# Fitting a minibinder to the omega subunit of RNA polymerase

How do you grip a helical surface where greasy side chains sit right beside charged ones? Covering the greasy ones frees them from water, but covering a charge is costly unless it finds a partner. That is the problem posed by our target, the omega subunit of DNA-directed RNA polymerase from Bacilli.

Here is the target: MLKPSIDSLLKEVPSKYSLVILASKRAHELDEGVQPTVESFDSVKSVGRALEEIEAGTVISDPNPEEKRERLRIEREERKRQREQEQKELENRLRDEKN

And here is our starting minibinder, 71 residues long: EEEEIKEYFKAFRELKKAVKGNKKLQKKVKKLEKKAKKNPEIGMILAMAYKNKIDPELIIDVMEEIAELLE

At the outset, the binder's third and fourth helices lie against the target helix carrying Lys16, Tyr17, Val20, Ile21 and Ser24. Each round makes changes to the baseline, the best design so far, and is judged against it. Every structure and binding effect here is inferred by computation, and none is measured.

## Round 1: E41S and I45V

Following E41S and I45V, the binder is predicted to bind more weakly. In the baseline's third helix, Glu41 forms a salt bridge with target Lys16, and Ile45 covers target Tyr17 and Val20. Losing the charge or trimming the hydrophobic cover could each hurt, but the variant cannot be placed reliably. We keep the starting design.

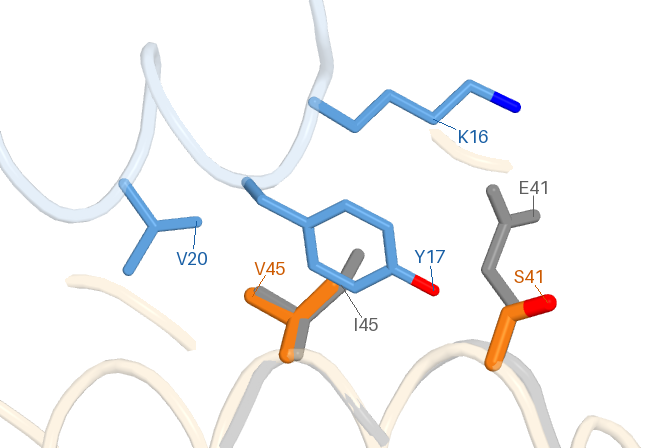
E41S and I45V laid onto the earlier pose, with old side chains in gray, new ones in orange, and target Lys16, Tyr17 and Val20 in blue. These views use one predicted model apiece and draw its polar contacts as dashes; the text follows the consensus of the predictions, so the two can differ.

## Round 2: E4M

Introducing E4M is expected to leave binding intact. Neither glutamate nor methionine at this first-helix position makes a lasting contact with the target. Binder Met44 loses touch with target Tyr17 at no apparent cost, and the baseline stands.

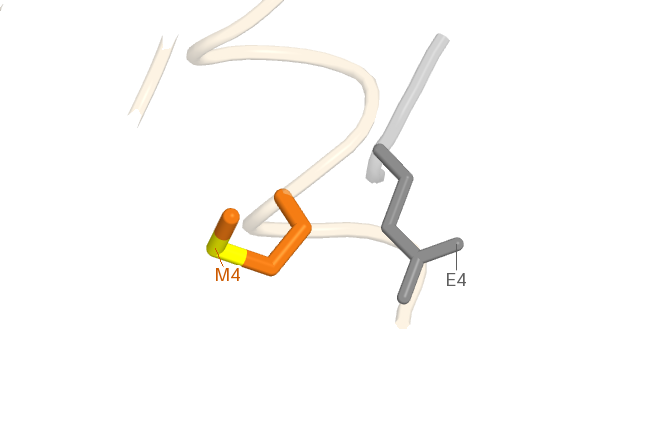
E4M, with no target residue near enough to draw.

## Round 3: E41Q, I45F, M48L and L69V

Binding after E41Q, I45F, M48L and L69V deteriorates sharply in the prediction. The old side chains meet target Lys16, Tyr17, Val20, Ile21 and Ile6, so much of the interface is disturbed at once. No dependable pose emerges to single out a culprit, and we drop all four.

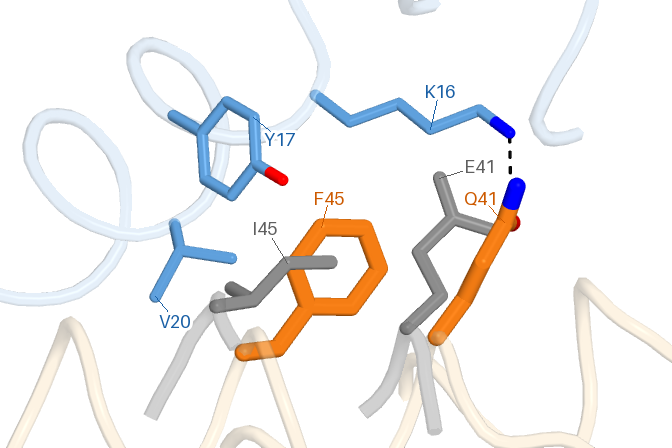
I45F and E41Q beside target Lys16, Tyr17 and Val20.

## Round 4: M48E and L69M

Where M48E and L69M are made, predicted affinity is preserved. Binder Glu48 keeps methionine's contact with target Tyr17 but gives up Ile21. On the binder's fourth helix, Met69 holds target Ile6 as leucine does and adds Leu9. Perhaps gains and losses cancel. Neither change is kept.

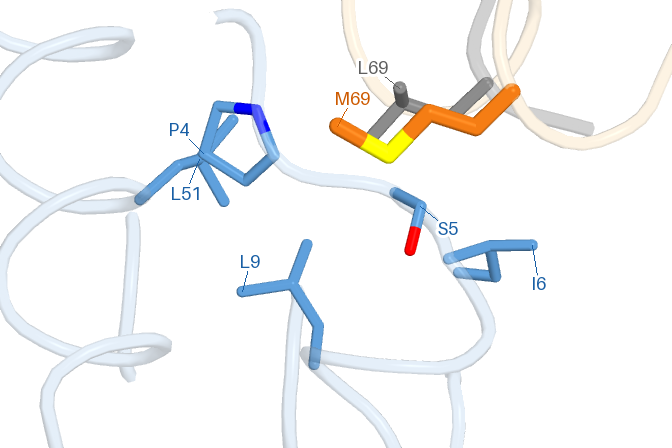
L69M among target Pro4, Ser5, Ile6, Leu9 and Leu51.

## Round 5: M44S, I54M, V62I and L70Q

Following M44S, I54M, V62I and L70Q, the modelled binder binds far more weakly. In the baseline, Met44 rests on target Tyr17, Leu70 on target Ile6 and Lys16, and the other two flank target Ser24. Making two hydrophobic contacts polar may be costly, though without a trustworthy structure that is a guess. The baseline stays.

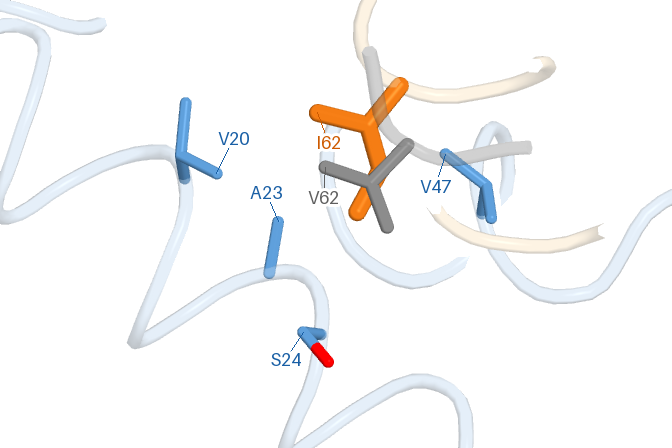
V62I against target Val20, Ala23, Ser24 and Val47.

## Round 6: D61N

Introducing D61N is predicted to leave binding about where it is. Aspartate and asparagine alike only graze target Val47 from the fourth helix, so the charge here seems to matter little. We keep the aspartate.

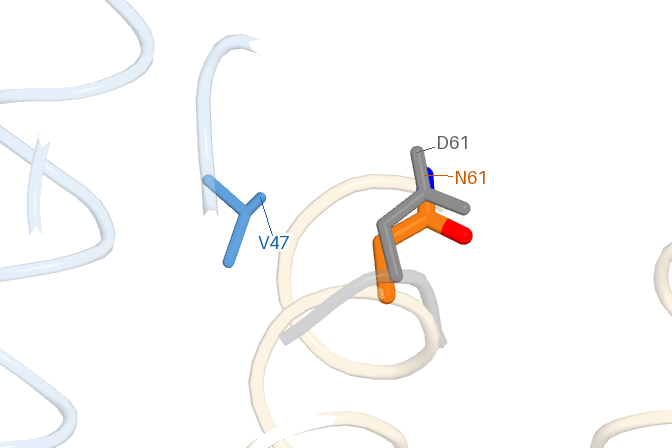
D61N near target Val47.

## Round 7: N52F, L58T, D61P and V62Y

Computed binding after N52F, L58T, D61P and V62Y deteriorates. The original residues lie along target Ile21, Ser24, His28, Val20 and Val47, and where their replacements sit is uncertain. Proline may distort the fourth helix, and tyrosine may crowd the space that valine fills. None of these goes forward.

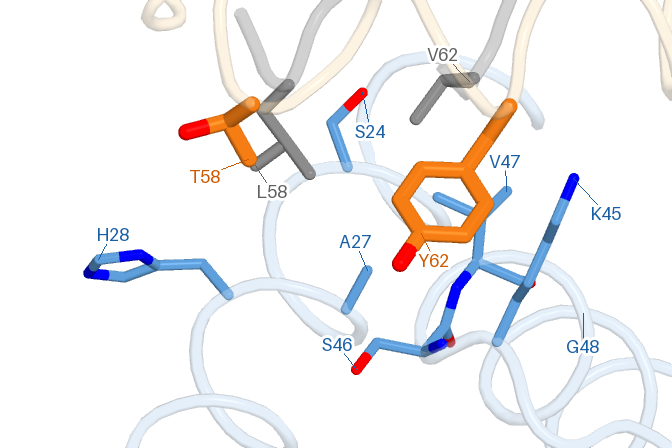
V62Y and L58T laid onto the earlier pose, with target Ser24, Ala27, His28, Lys45, Ser46, Val47 and Gly48.

## Round 8: I54V, E65L, I66K and L69A

Where I54V, E65L, I66K and L69A are made, predicted affinity falls steeply. Binder Ile66 sits on target Leu19 and Val20, an unwelcoming spot for lysine's charge. That is a plausible cause, but the residues facing target Ser24, Val47 and Ile6 change too, and no clear binding geometry results. We discard the set.

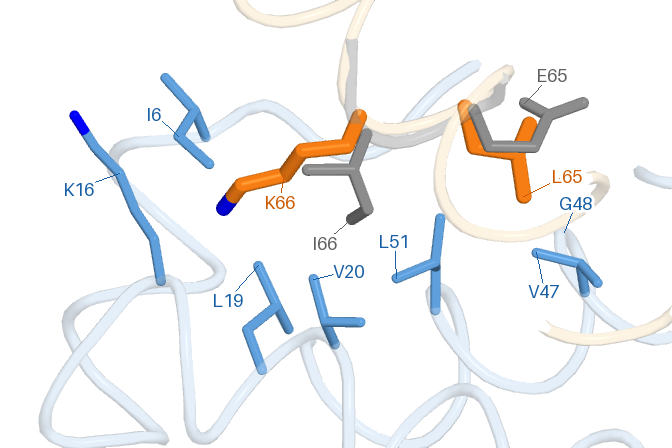
E65L and I66K laid onto the earlier pose, with target Ile6, Lys16, Leu19, Val20, Val47, Gly48 and Leu51.

## Round 9: E41H and E68M

Following E41H and E68M, the binder is expected to hold the target more weakly. Its Glu41 and Glu68 pair with target Lys16 and Lys3, respectively, and neither replacement is negatively charged. Lost salt bridges are a reasonable explanation, although the new pose is unresolved. Both glutamates stay.

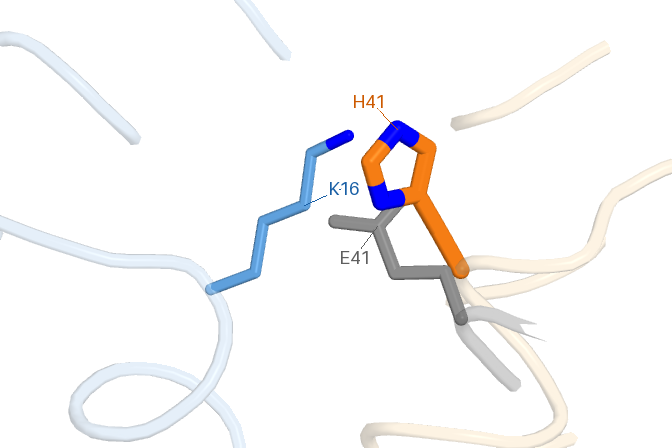
E41H next to target Lys16.

## Round 10: E41Y and M48W

Introducing E41Y and M48W is predicted to lower binding greatly. Target Lys16 again loses its acidic partner, while a bulky tryptophan replaces the flexible methionine lying on target Tyr17 and Ile21. With no convincing placement, we cannot separate charge from size. The starting design remains our baseline.

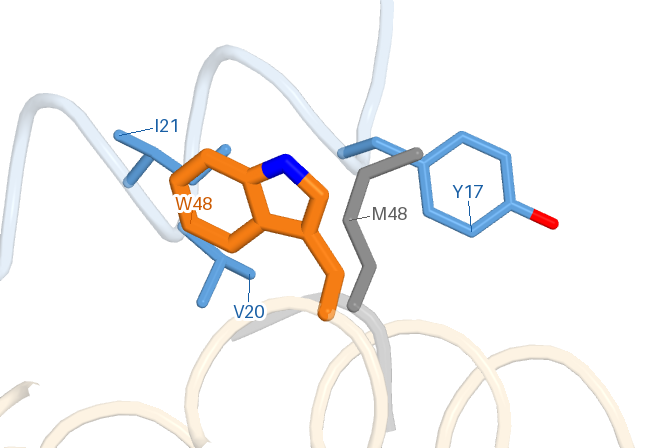
M48W laid onto the earlier pose, with target Tyr17, Val20 and Ile21.

## Round 11: N52M and L58Y

Modelled binding after N52M and L58Y improves. Binder Met52 keeps asparagine's contact with target Ile21 and extends to target Glu70. Binder Tyr58 covers target Ser24 and His28, as leucine does, but also reaches Ala27 and hydrogen-bonds to Asp31. A ring with a polar tip seems well suited to this partly polar patch. The whole pose shifts too, so the credit belongs to the pair, and both enter the baseline.

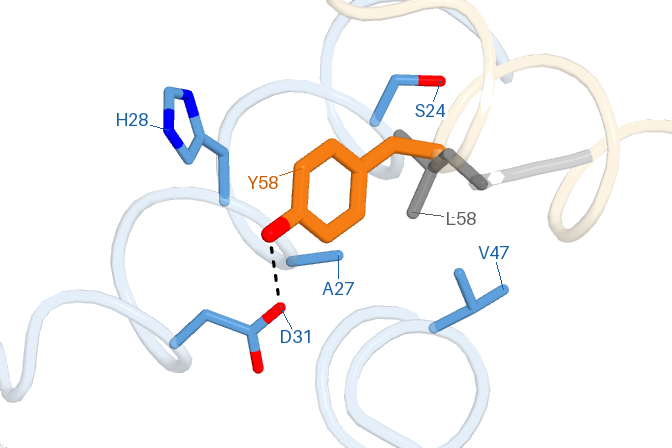
L58Y with target Ser24, Ala27, His28, Asp31 and Val47.

## Round 12: V62I

Where V62I is made, computed affinity slips. Isoleucine touches the same target residues as valine: Val20, Ala23, Ser24 and Val47. But look at the neighbours. Binder Ile54, Tyr58 and Met63 lose target Lys25, Ser24 and Val20, respectively, although Tyr58 picks up target Val47. One extra carbon apparently wedges a snug interface apart, so we keep valine.

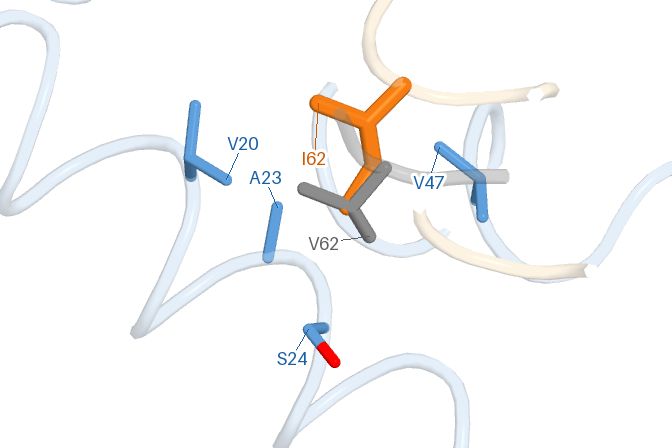
V62I surrounded by target Val20, Ala23, Ser24 and Val47.

## Round 13: E4W and Y58H

Following E4W and Y58H, the binder is predicted to bind more weakly. Its Trp4 reaches target Glu77 and Arg81, which glutamate does not. Binder His58 retains the hydrogen bond to target Asp31 but trades packing there for Val47, and binder Ile54 leaves target Lys25. The smaller ring may fit less well, though the contacts do not settle it. We take neither change.

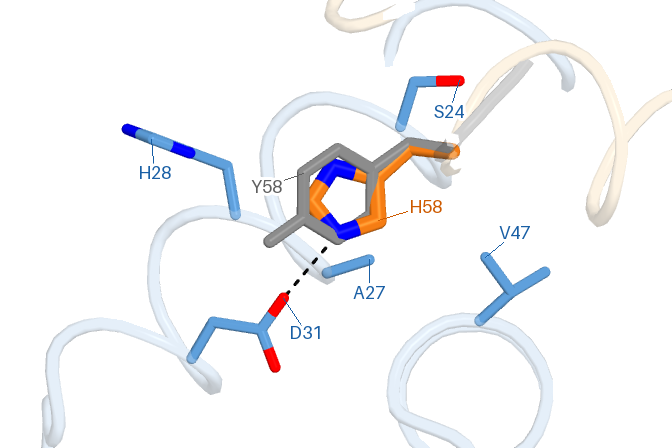
Y58H with target Ser24, Ala27, His28, Asp31 and Val47.

## Round 14: V62F and L69M

Introducing V62F and L69M is expected to lower binding. Compared with valine, binder Phe62 gains target Leu19 and Leu51 but loses Ser24. Binder position 69 moves from target Ile6 to Pro4, Ser5 and Leu9. The pose shifts, and binder Met63 comes off target Val20. As in round 12, bulk at binder position 62 is a likely problem, and the baseline holds.

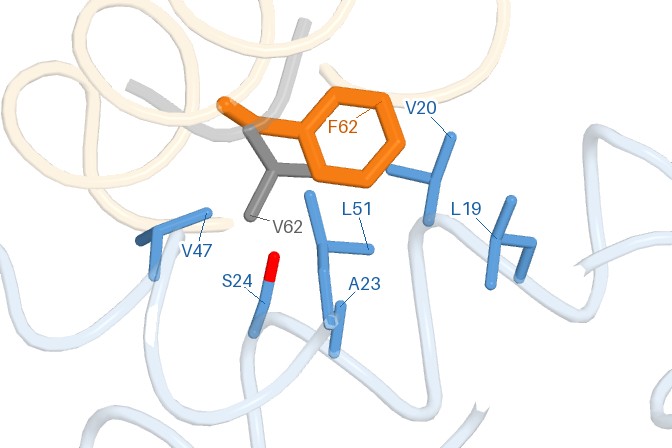
V62F among target Leu19, Val20, Ala23, Ser24, Val47 and Leu51.

## Round 15: E4M, I45M, E57D and D61E

Predicted binding after E4M, I45M, E57D and D61E improves. Binder Met4, idle in round 2, now lies on target Arg73, Ile74 and Glu77, perhaps because the pose has since shifted. Binder Met45 keeps isoleucine's target partners, Lys16, Tyr17 and Val20. Binder position 61 still touches target Val47, and position 57 still has no stable partner.

Elsewhere, binder Tyr8 gains target Ile74, and binder Lys28 no longer sits near the like charge of target Lys45. Several of these effects could contribute, and all four changes go forward.

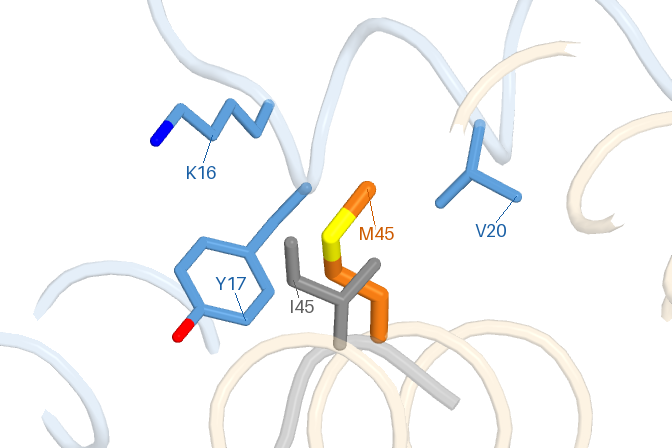
I45M against target Lys16, Tyr17 and Val20.

## Round 16: M48F and L70M

Where M48F and L70M are made, modelled affinity climbs. Binder Phe48 keeps methionine's contacts with target Tyr17, Glu70, Arg71 and Ile74, and adds Ile21. Its flat ring plausibly fills the space between these two helical stretches better. Binder Met70 meets target Ile6 and Lys16 just as leucine does, while binder Glu65 gains a salt bridge to target Lys45. We adopt both changes.

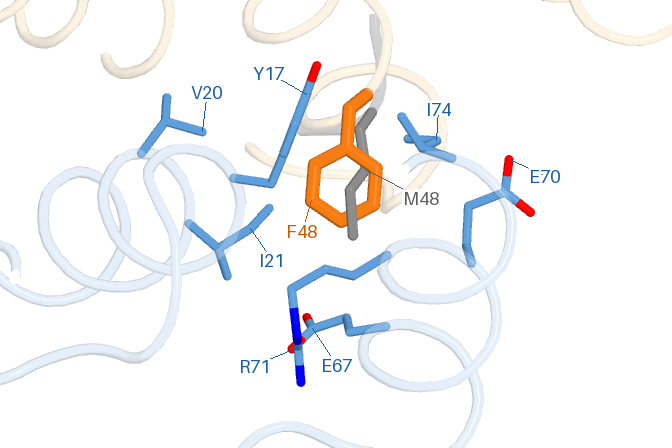
M48F with target Tyr17, Val20, Ile21, Glu67, Glu70, Arg71 and Ile74.

## Round 17: F48K and A49P

Following F48K and A49P, the binder is predicted to bind far more weakly. Of the ring's partners, binder Lys48 retains only target Tyr17. Binder Pro49 loses alanine's contact with target Val20, and even binder Met4 lets go of its patch. Lysine may be repelled by target Arg71, and proline may kink the third helix. Both are set aside.

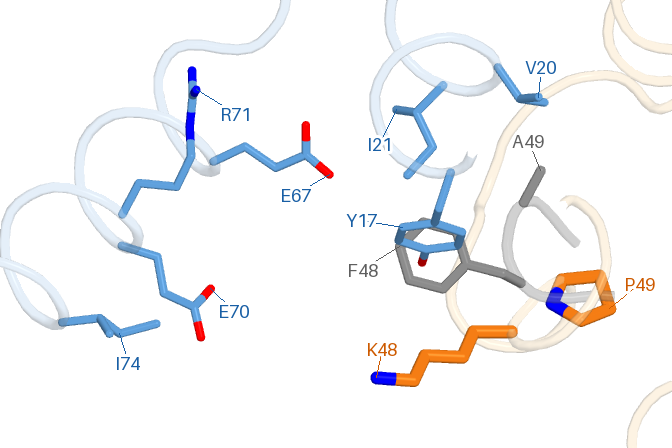
F48K and A49P with target Tyr17, Val20, Ile21, Glu67, Glu70, Arg71 and Ile74.

## Round 18: E1S

Introducing E1S is expected to raise binding. At the binder's very tip, glutamate only brushes target Glu77, whereas serine makes a backbone hydrogen bond to it. Removing a negative side chain probably lets the chain end approach that acid. Serine joins the baseline.

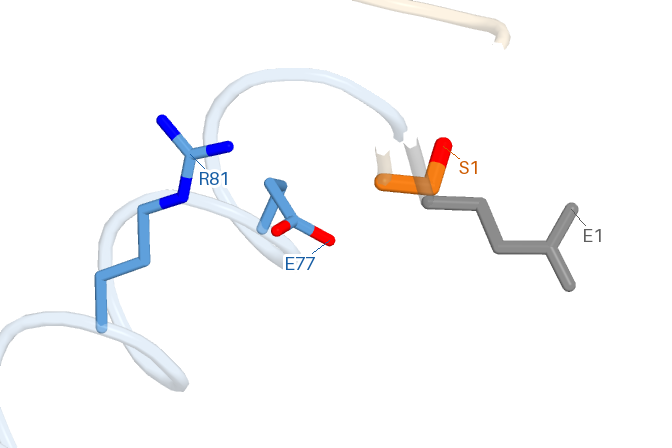
E1S near target Glu77 and Arg81.

## Round 19: M4Q, I54S, I66L and M70T

Computed binding after M4Q, I54S, I66L and M70T deteriorates. Binder Gln4 keeps target Arg73 but loses Ile74 and Glu77. In the binder's loop, Ser54 loses target Lys25 and scarcely reaches Ile21. Binder Leu66 swaps target Val20 for Leu51, and binder Thr70 loses target Lys16. The thinner packing seems to outweigh a new salt bridge from binder Lys51 to target Glu70, and we keep the baseline.

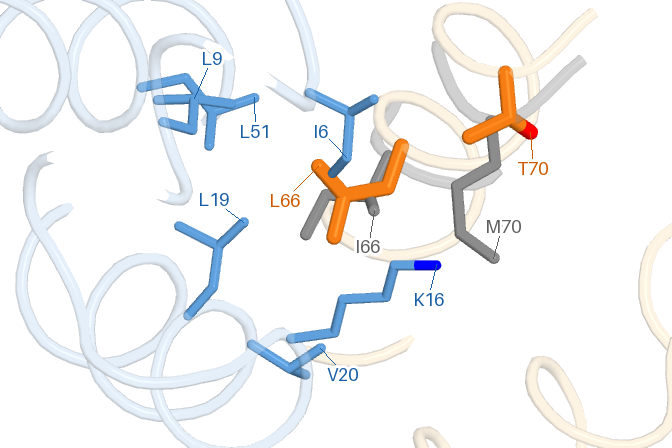
I66L and M70T with target Ile6, Leu9, Lys16, Leu19, Val20 and Leu51.

## What this target wants

The best design is the one from round 18, carrying E1S, E4M, I45M, M48F, N52M, E57D, L58Y, D61E and L70M. It is predicted to bind far better than the start, and its interface is modelled with confidence.

Here is its sequence: SEEMIKEYFKAFRELKKAVKGNKKLQKKVKKLEKKAKKNPEIGMMLAFAYKMKIDPDYIIEVMEEIAELME

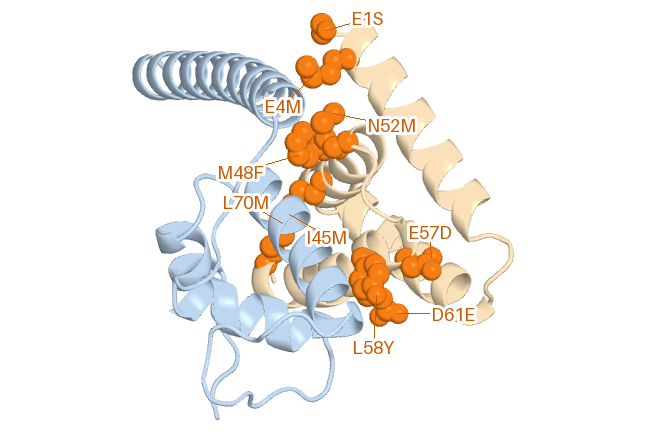
The whole final complex, with the target pale blue, the binder pale orange, and side chains that differ from the start as orange spheres.

So what should you take away? The predictions favor a hydrophobic face over target Tyr17, Leu19, Val20 and Ile21, supplied by binder Met44, Met45, Phe48, Ala49, Met52, Ile54, Val62, Met63 and Ile66. Size matters within that face: binder position 62 does best as valine, and even isoleucine fares worse.

They also favor reaching the target's Glu70 to Glu77 stretch, with a phenyl ring at binder position 48, methionines at 4 and 52, and a small neutral residue at 1. Around the edges, binder Tyr58 offers a hydrogen bond to target Asp31, binder Glu41 pairs with target Lys16, and binder Met70 covers target Ile6. Among the adopted changes, only E1S shows its benefit alone, so treat the others as successful combinations.

Finally, the predictions argue against extra bulk at binder position 62. Less directly, since these changes come in groups, they argue against removing the acid at binder position 41, putting proline in the contact helices, and making several hydrophobic contacts polar at once.